# Fitting a nanobody to the small subunit of exodeoxyribonuclease 7

How does a binder cover greasy side chains when charged ones lie right beside them? Burying hydrocarbon is favorable, but burying a charge without a partner is costly. This mostly helical site on the exodeoxyribonuclease 7 small subunit, from the Bacteroidota/Chlorobiota group, poses that problem by mixing leucines and isoleucines with glutamates and an arginine.

Target sequence: MIEWSLEEKLLRLEEISSALDKGELAIEVQLALYEEGVTLARQCREYIDKAKLKITELGSMLQDQADGSSEDE

Starting nanobody (VHH): QVQLVESGGGLVQPRGSLRLSCAASGFTFNIPAMSWYRQAPGKEREMVSTIRGLIDSTNYSDSVKGRFTISRDNAKNTVYLHMNSLKPEDTAVYYCNARMLDGSPWGQGTQVTVSS

The predicted pose of the binder on its target:
Amino acid sequence: MIEWSLEEKLLRLEEISSALDKGELAIEVQLALYEEGVTLARQCREYIDKAKLKITELGSMLQDQADGSSEDE
Amino acid sequence: QVQLVESGGGLVQPRGSLRLSCAASGFTFNIPAMSWYRQAPGKEREMVSTIRGLIDSTNYSDSVKGRFTISRDNAKNTVYLHMNSLKPEDTAVYYCNARMLDGSPWGQGTQVTVSS
């Protein structure tokens, strides 16, 4: 299984949005693309939220390391 | 369930040509990007070429640019890799991959051997 990068997901979202805006596809295809787009958007949101949390954790680790103590003891 | 079947591999002389095919069966209604990968003995699987489904875009690894051409027939759910000017370095098992969110299926691979 090859995992999608955030960049690949965003590119696919752009492709789906463009195809849906044109409205030239059969209804069944449009519905399938819409469902895919909702899933991709959720996955992108989750990826970004996880990245923000990791940045916060790294910042906390650097502060704790600099102090030489844990604030939460 | 989508399944992928690669074909067209074989033994070929240097500077020869081959055409690989990747036929999807059980195809559902999405139009995914399709990629060819290859894996030589003792090496990691590497991307060879990708063709997008919803926009007209292709890309190639540097090692195959100008020699390989990817094309796609969405009506037949089939992707082709036209390989020209083959080199011994192209010897590998070639795999097809459909870029799908609910599980990106792989085919079983087709062996390409370029004699040195």

All structures and outcomes here are computed predictions, with no laboratory measurement behind them. Residues are numbered sequentially along each chain, without an antibody numbering scheme.

At the outset, all three of the nanobody's binding loops (CDR1, CDR2 and CDR3) meet the target, as do framework residues Y37 and W106. Each mutant is compared with the parent sequence, meaning the best design so far. Target residues are always identified as such, and all others belong to the nanobody.

## 1. F29E

What happens when F29E puts an acid in place of an aromatic ring in CDR1?

Predicted affinity is lower. F29 rests against target E28 and V29, whereas the mutant cannot be placed reliably on the target. A carboxylate would plausibly be repelled by that glutamate and make a poor partner for the valine. F29 stays.

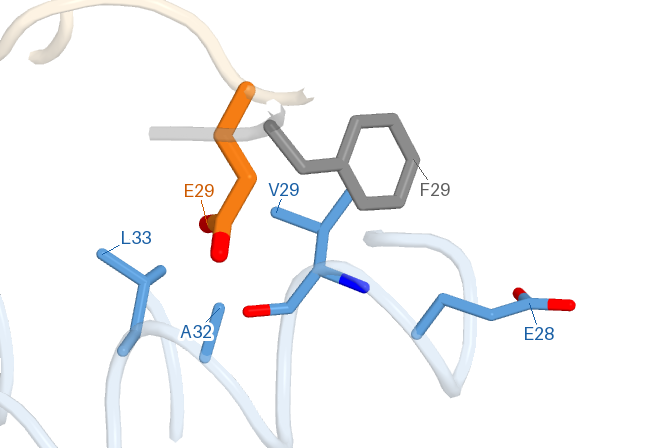
F29E laid onto the parent's pose, with the old side chain in gray, the new one in orange and target E28, V29, A32 and L33 in blue. Throughout, dashed lines are the polar contacts of just the one model drawn; the text goes by what most predictions agree on, which may be fewer bonds.

## 2. I55L/R99A

How does I55L/R99A, which alters CDR2 and CDR3, compare with the parent sequence?

It comes out behind in the prediction and is dropped. In the parent, I55 lies against target E15, while R99 contacts target I2 and W4 and forms a salt bridge with target E8. The mutant's binding geometry is uncertain. Alanine lacks arginine's reach and charge, a likely cause, though I55L may contribute.

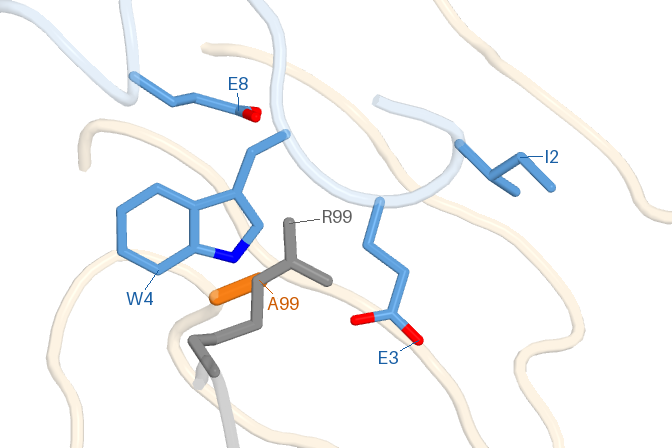
R99A beside target I2, E3, W4 and E8.

## 3. I31T/M100L

Does pairing a CDR1 mutation with one in CDR3, I31T/M100L, help or hurt?

The pair is expected to help, and both mutations enter the parent sequence. T31 keeps the backbone hydrogen bond to target R12, and L100, like the methionine, only grazes target W4. F29 loses its contacts with target E28 and V29. These contacts do not explain the gain, and neither mutation can be credited alone.

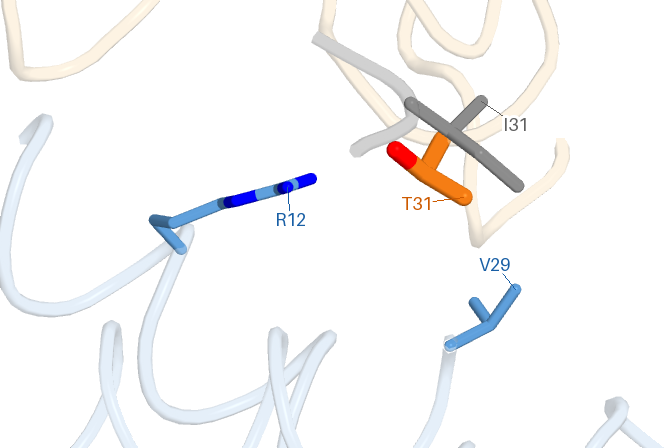
I31T with target R12 and V29.

## 4. S104R/P105M

What follows from S104R/P105M at the end of CDR3?

This mutant is expected to be a much weaker binder and is set aside. S104 and P105 only brush target M1, and no dependable arrangement emerges for their replacements. The longer side chains may crowd this edge, or the loop may need proline's rigidity.

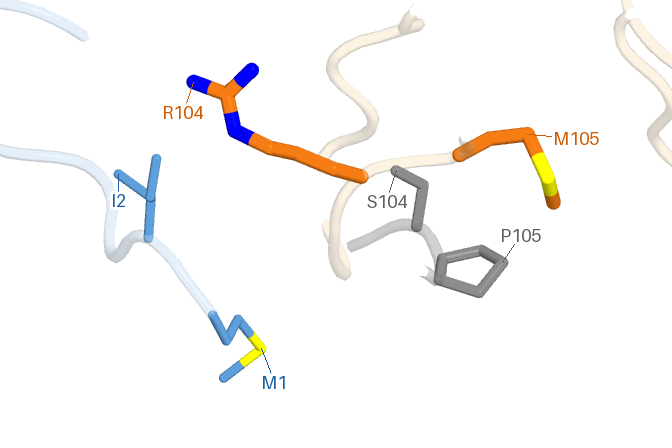
S104R/P105M near target M1 and I2.

## 5. R99V/G103V

How does CDR3 respond to the two valines of R99V/G103V?

Predicted affinity is far lower, so neither is kept. Valine cannot reproduce R99's salt bridge to target E8 and has less length to lay along target I2 and W4. G103, in marginal contact with target M1, may supply flexibility that valine would restrict. Both explanations are inferences, since the mutant's placement is unresolved.

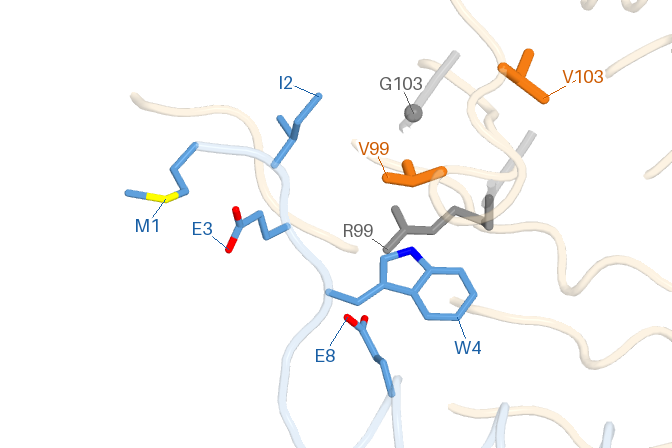
R99V/G103V with target M1, I2, E3, W4 and E8.

## 6. T28I/N30E

Which way does T28I/N30E, in CDR1, move the prediction?

The mutant comes out ahead and becomes the parent sequence. Neither old residue has a lasting contact with the target. Now I28 settles against target V29, which E30 touches lightly. The new hydrophobic pairing is a reasonable explanation, although the two mutations are not tested separately.

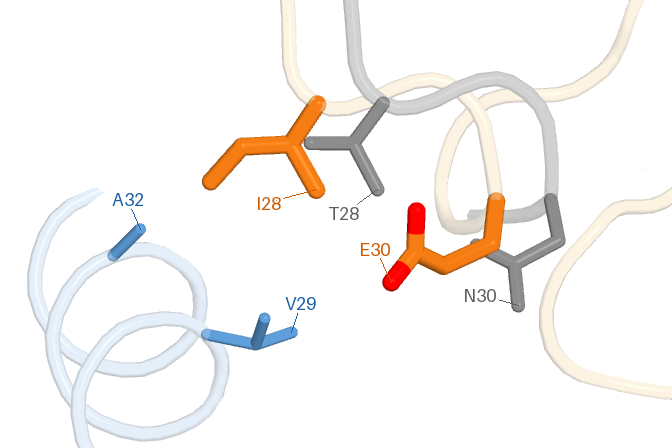
T28I/N30E beside target V29 and A32.

## 7. E30T/P32A/S104D

What is the net effect of E30T/P32A/S104D, spread over CDR1 and CDR3?

Together they are expected to hurt, and the parent sequence stands. T30 gives up the light touch on target V29, while A32, like the proline, skims target R12. D104 gains contact with target M1, but L54 loses contact with target A19. Adding a contact in one place does not guarantee a better interface overall.

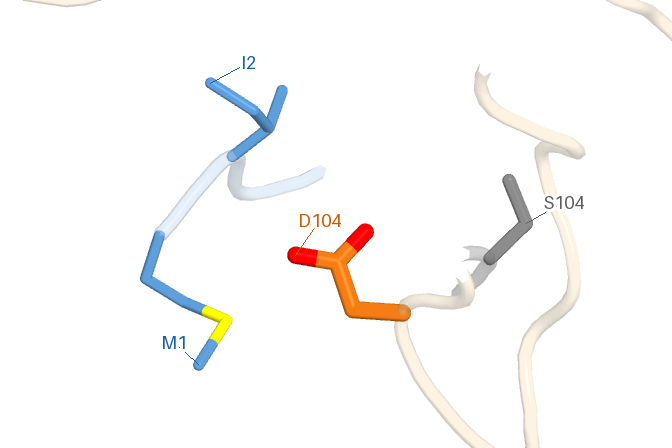
S104D near target M1 and I2.

## 8. P32A

And what does the CDR1 mutation P32A do by itself?

Predicted affinity is higher, and A32 is carried forward. Either residue makes only glancing contact with target R12, so the contacts offer no explanation; perhaps removing the proline ring lets the loop relax. The result suggests that the previous setback comes from E30T, S104D or the combination.

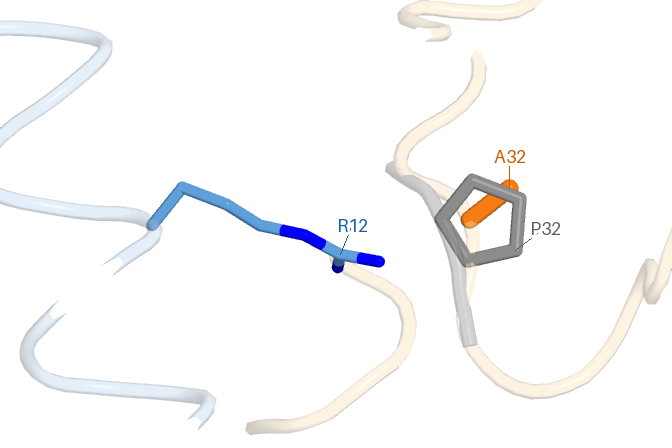
P32A next to target R12.

## 9. I28M/L54V

Do the hydrophobic swaps of I28M/L54V, in CDR1 and CDR2, make a difference?

The mutant falls far behind in the prediction and is discarded. M28 keeps target V29 and also reaches target A32. L54 lies against target E15, I16 and L33, whereas V54 meets target E15 and A19. The shorter valine probably cannot reach the hydrophobic patch at target I16 and L33, though I28M may share the blame.

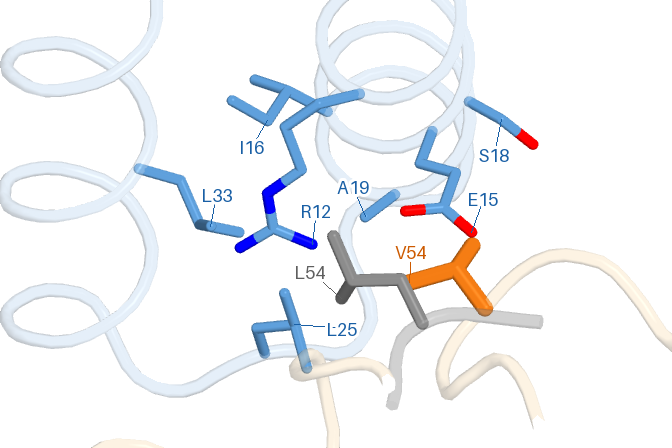
L54V among target R12, E15, I16, A19 and L33.

## 10. A33I/I55T/L101I

How does A33I/I55T/L101I fare, with one mutation in each CDR?

It is expected to be a stronger binder, and all three mutations join the parent sequence. I33 presses against target R12, which alanine hardly reaches, and L54 also gains contact with that arginine. T55 stays against target E15. I101 keeps target T39 and L40 and adds target E36.

Arginine and glutamate have hydrocarbon stems beneath their charged tips, and covering these may account for the gain. The share due to each mutation is unknown.

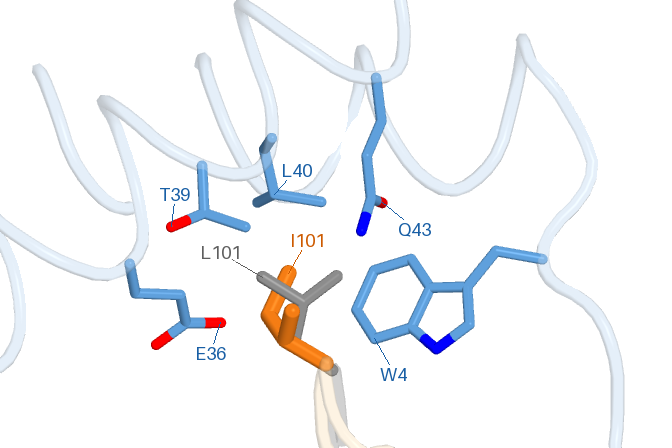
L101I with target W4, E36, T39, L40 and Q43.

## 11. A32Y/L54N/N97V

Where does A32Y/L54N/N97V, which also changes all three loops, leave the design?

Predicted affinity is much lower, and the mutant is not retained. In the parent, L54 nestles among target R12, E15, I16 and L33, while A32 and N97 lightly touch target R12 and I2, respectively. The mutant has no trustworthy modelled position. A polar amide seems ill suited to leucine's niche, but tyrosine's bulk or N97V could also matter.

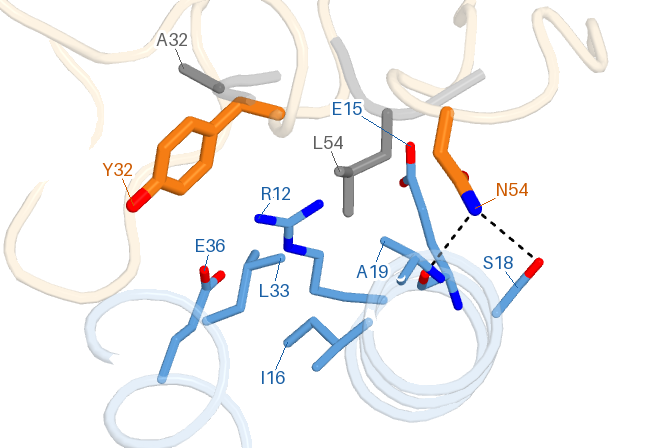
A32Y/L54N with target R12, E15, I16, L33 and E36.

## 12. R52Y

What does R52Y, an exchange of charge for an aromatic ring in CDR2, bring?

The mutation is expected to hurt, so R52 remains. The arginine leans on target L11 and forms a salt bridge with target E15, whereas tyrosine makes only faint contact with either. Losing both the charge pairing and the close fit is the likely cost.

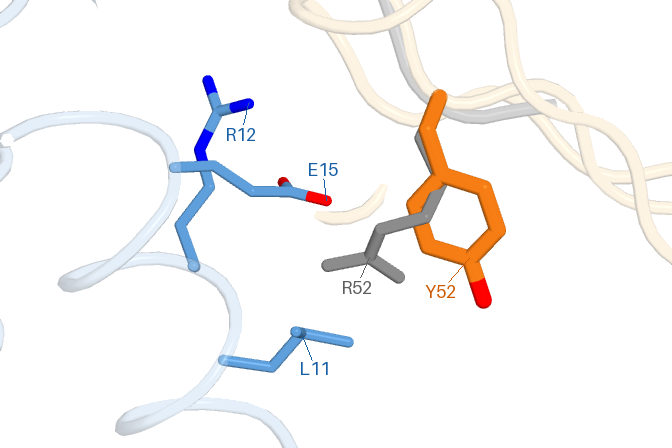
R52Y beside target L11, R12 and E15.

## 13. I33L/N97P

Is I33L/N97P, in CDR1 and at the start of CDR3, a gain or a loss?

It comes out far behind in the prediction, leaving the parent sequence unchanged. L33 fails to hold I33's contact with target R12, and L54 loses that arginine too. P97 gives up a slight contact with target I2. Leucine's different branching may spoil the fit, or proline may distort the base of CDR3.

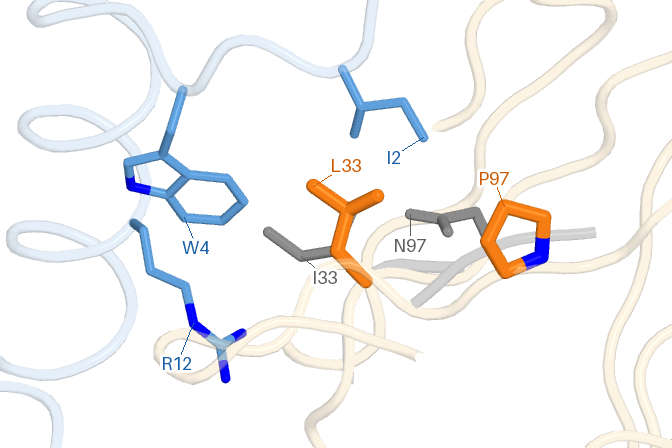
I33L/N97P with target I2, W4 and R12.

## 14. R52N

How does a small, neutral amide perform in CDR2, as R52N?

The mutant is expected to be a weaker binder and is passed over. N52 hydrogen-bonds to target E15, but the salt bridge and the contact with target L11 are gone. Taken with R52Y, this suggests that the position benefits from arginine's combination of length and positive charge.

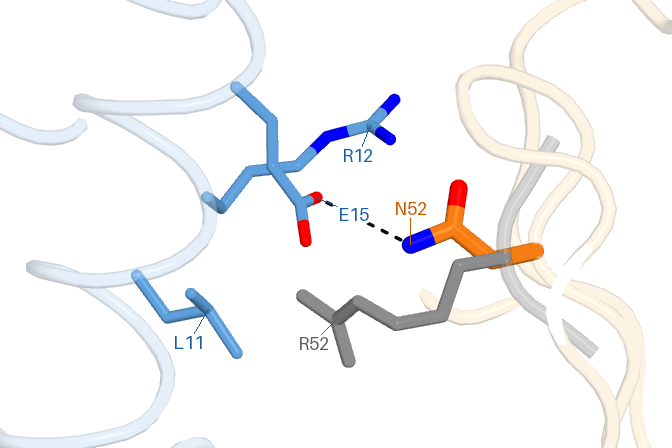
R52N beside target L11, R12 and E15.

## 15. T55H

What is the effect of T55H, further along CDR2?

Predicted affinity is lower, and T55 is retained. Histidine keeps threonine's contact with target E15 and even adds a hydrogen bond to it, so the contacts do not account for the loss. One possibility is that the bond fails to repay the cost of stripping water from both partners.

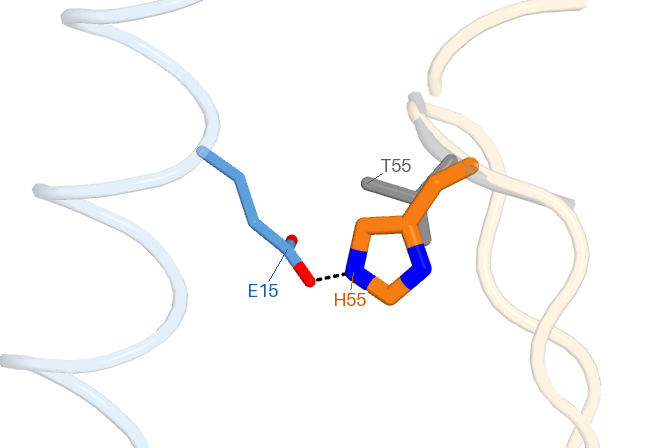
T55H next to target E15.

## 16. S104R

How does S104R behave in CDR3 when P105 is left in place?

It is expected to hurt and is not adopted. Arginine, like serine, scarcely reaches target M1, but framework residues Y37 and W106 both lose contact with target I2. The larger, charged side chain may displace the target's N-terminal segment from the framework.

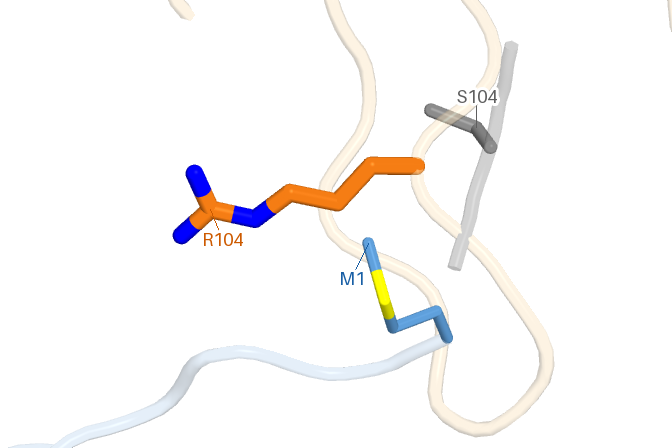
S104R near target M1.

## 17. T31S/L54D/I101L

What comes of T31S/L54D/I101L, distributed across the three CDRs?

A far weaker binder is predicted, and none of the mutations is kept. In the parent, T31 contacts target L33 and hydrogen-bonds through its backbone to target R12. L54 covers target R12, E15, I16 and L33, and I101 meets target E36, T39 and L40.

How the mutant would sit is unclear. L54D is the chief suspect, since it would bring a negative charge to a hydrophobic patch beside target E15, but its effect is not isolated.

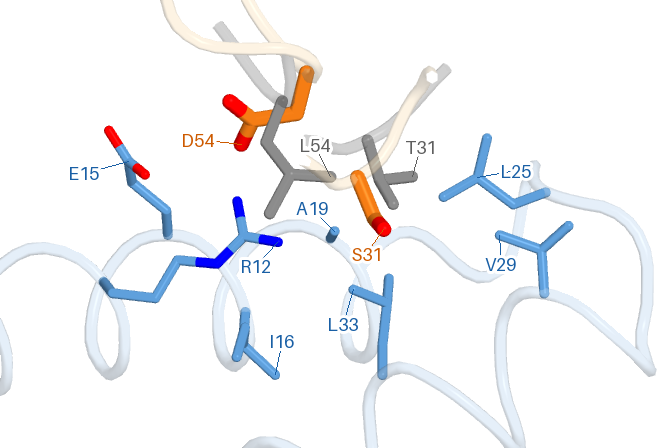
T31S/L54D laid onto the parent's pose, with target R12, E15, I16, V29 and L33.

## 18. I101V

Does trimming one carbon from a CDR3 side chain with I101V matter?

Predicted affinity is essentially unchanged, and the parent sequence keeps I101. Valine holds on to target T39 and L40 while losing target E36, which suggests that this last contact contributes little.

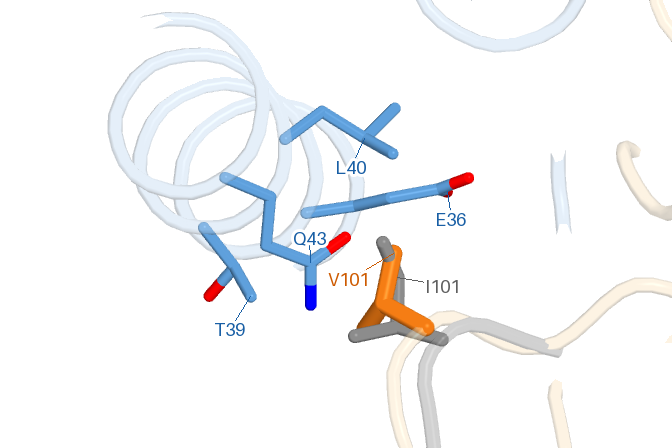
I101V with target E36, T39, L40 and Q43.

## 19. I33L/L100F

How does I33L/L100F, in CDR1 and CDR3, measure up?

It lands far behind in the prediction and is rejected. The parent's I33 lies against target R12, and L100 just grazes target W4; the mutant cannot be positioned with confidence. Both mutants containing I33L do very poorly, hinting that isoleucine's shape matters, but each carries another mutation that could be responsible.

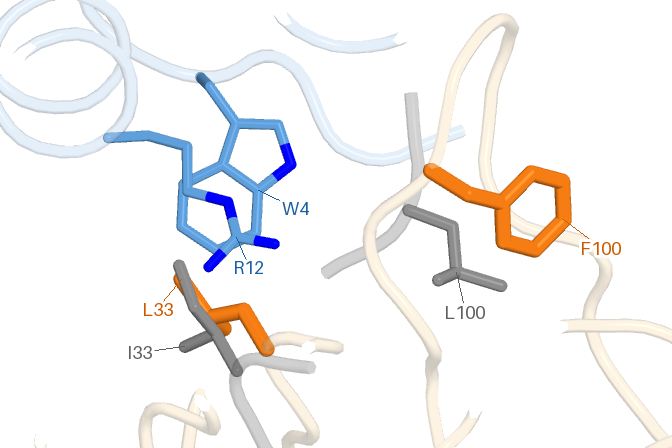
I33L/L100F with target W4 and R12.

## The resulting design

The best design overall is mutant 10, which carries T28I/N30E/I31T/P32A/A33I/I55T/M100L/L101I. It comes out far ahead of the starting nanobody in the prediction, and its interface is modelled with moderate confidence.

Final sequence: QVQLVESGGGLVQPRGSLRLSCAASGFIFETAIMSWYRQAPGKEREMVSTIRGLTDSTNYSDSVKGRFTISRDNAKNTVYLHMNSLKPEDTAVYYCNARLIDGSPWGQGTQVTVSS

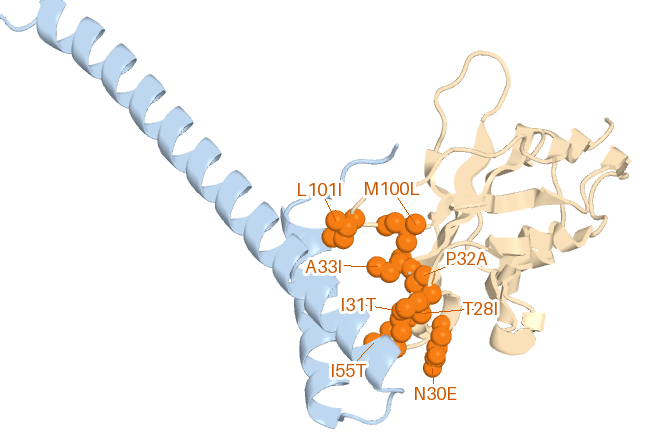
The whole final complex, with the target in pale blue, the nanobody in pale orange and side chains that differ from the start as orange spheres.

## What this target wants from a binder

The predictions favor long, positively charged side chains opposite the target's glutamates. R52 pairs with target E15 while contacting target L11, and R99 pairs with target E8, lies along target I2 and W4, and hydrogen-bonds to the backbone of target E3. Single mutations support R52, whereas the case for R99 rests on double mutants.

They also favor aliphatic side chains of suitable shape, mostly on the evidence of combined mutations: leucine at 54 against target I16 and L33, isoleucine at 33 against target R12, and isoleucine at 28 against target V29. At 101, isoleucine and valine serve about equally against target T39 and L40. Alanine is preferred to proline at 32 and threonine to histidine at 55, while T31 supplies a backbone hydrogen bond to target R12.

The predictions argue against removing either arginine, putting a shorter or polar residue at 54, or placing arginine at 104, which costs Y37 and W106 their contact with target I2. Leucine at 33 also looks risky, and a new hydrogen bond to target E15 is not enough by itself to raise predicted affinity.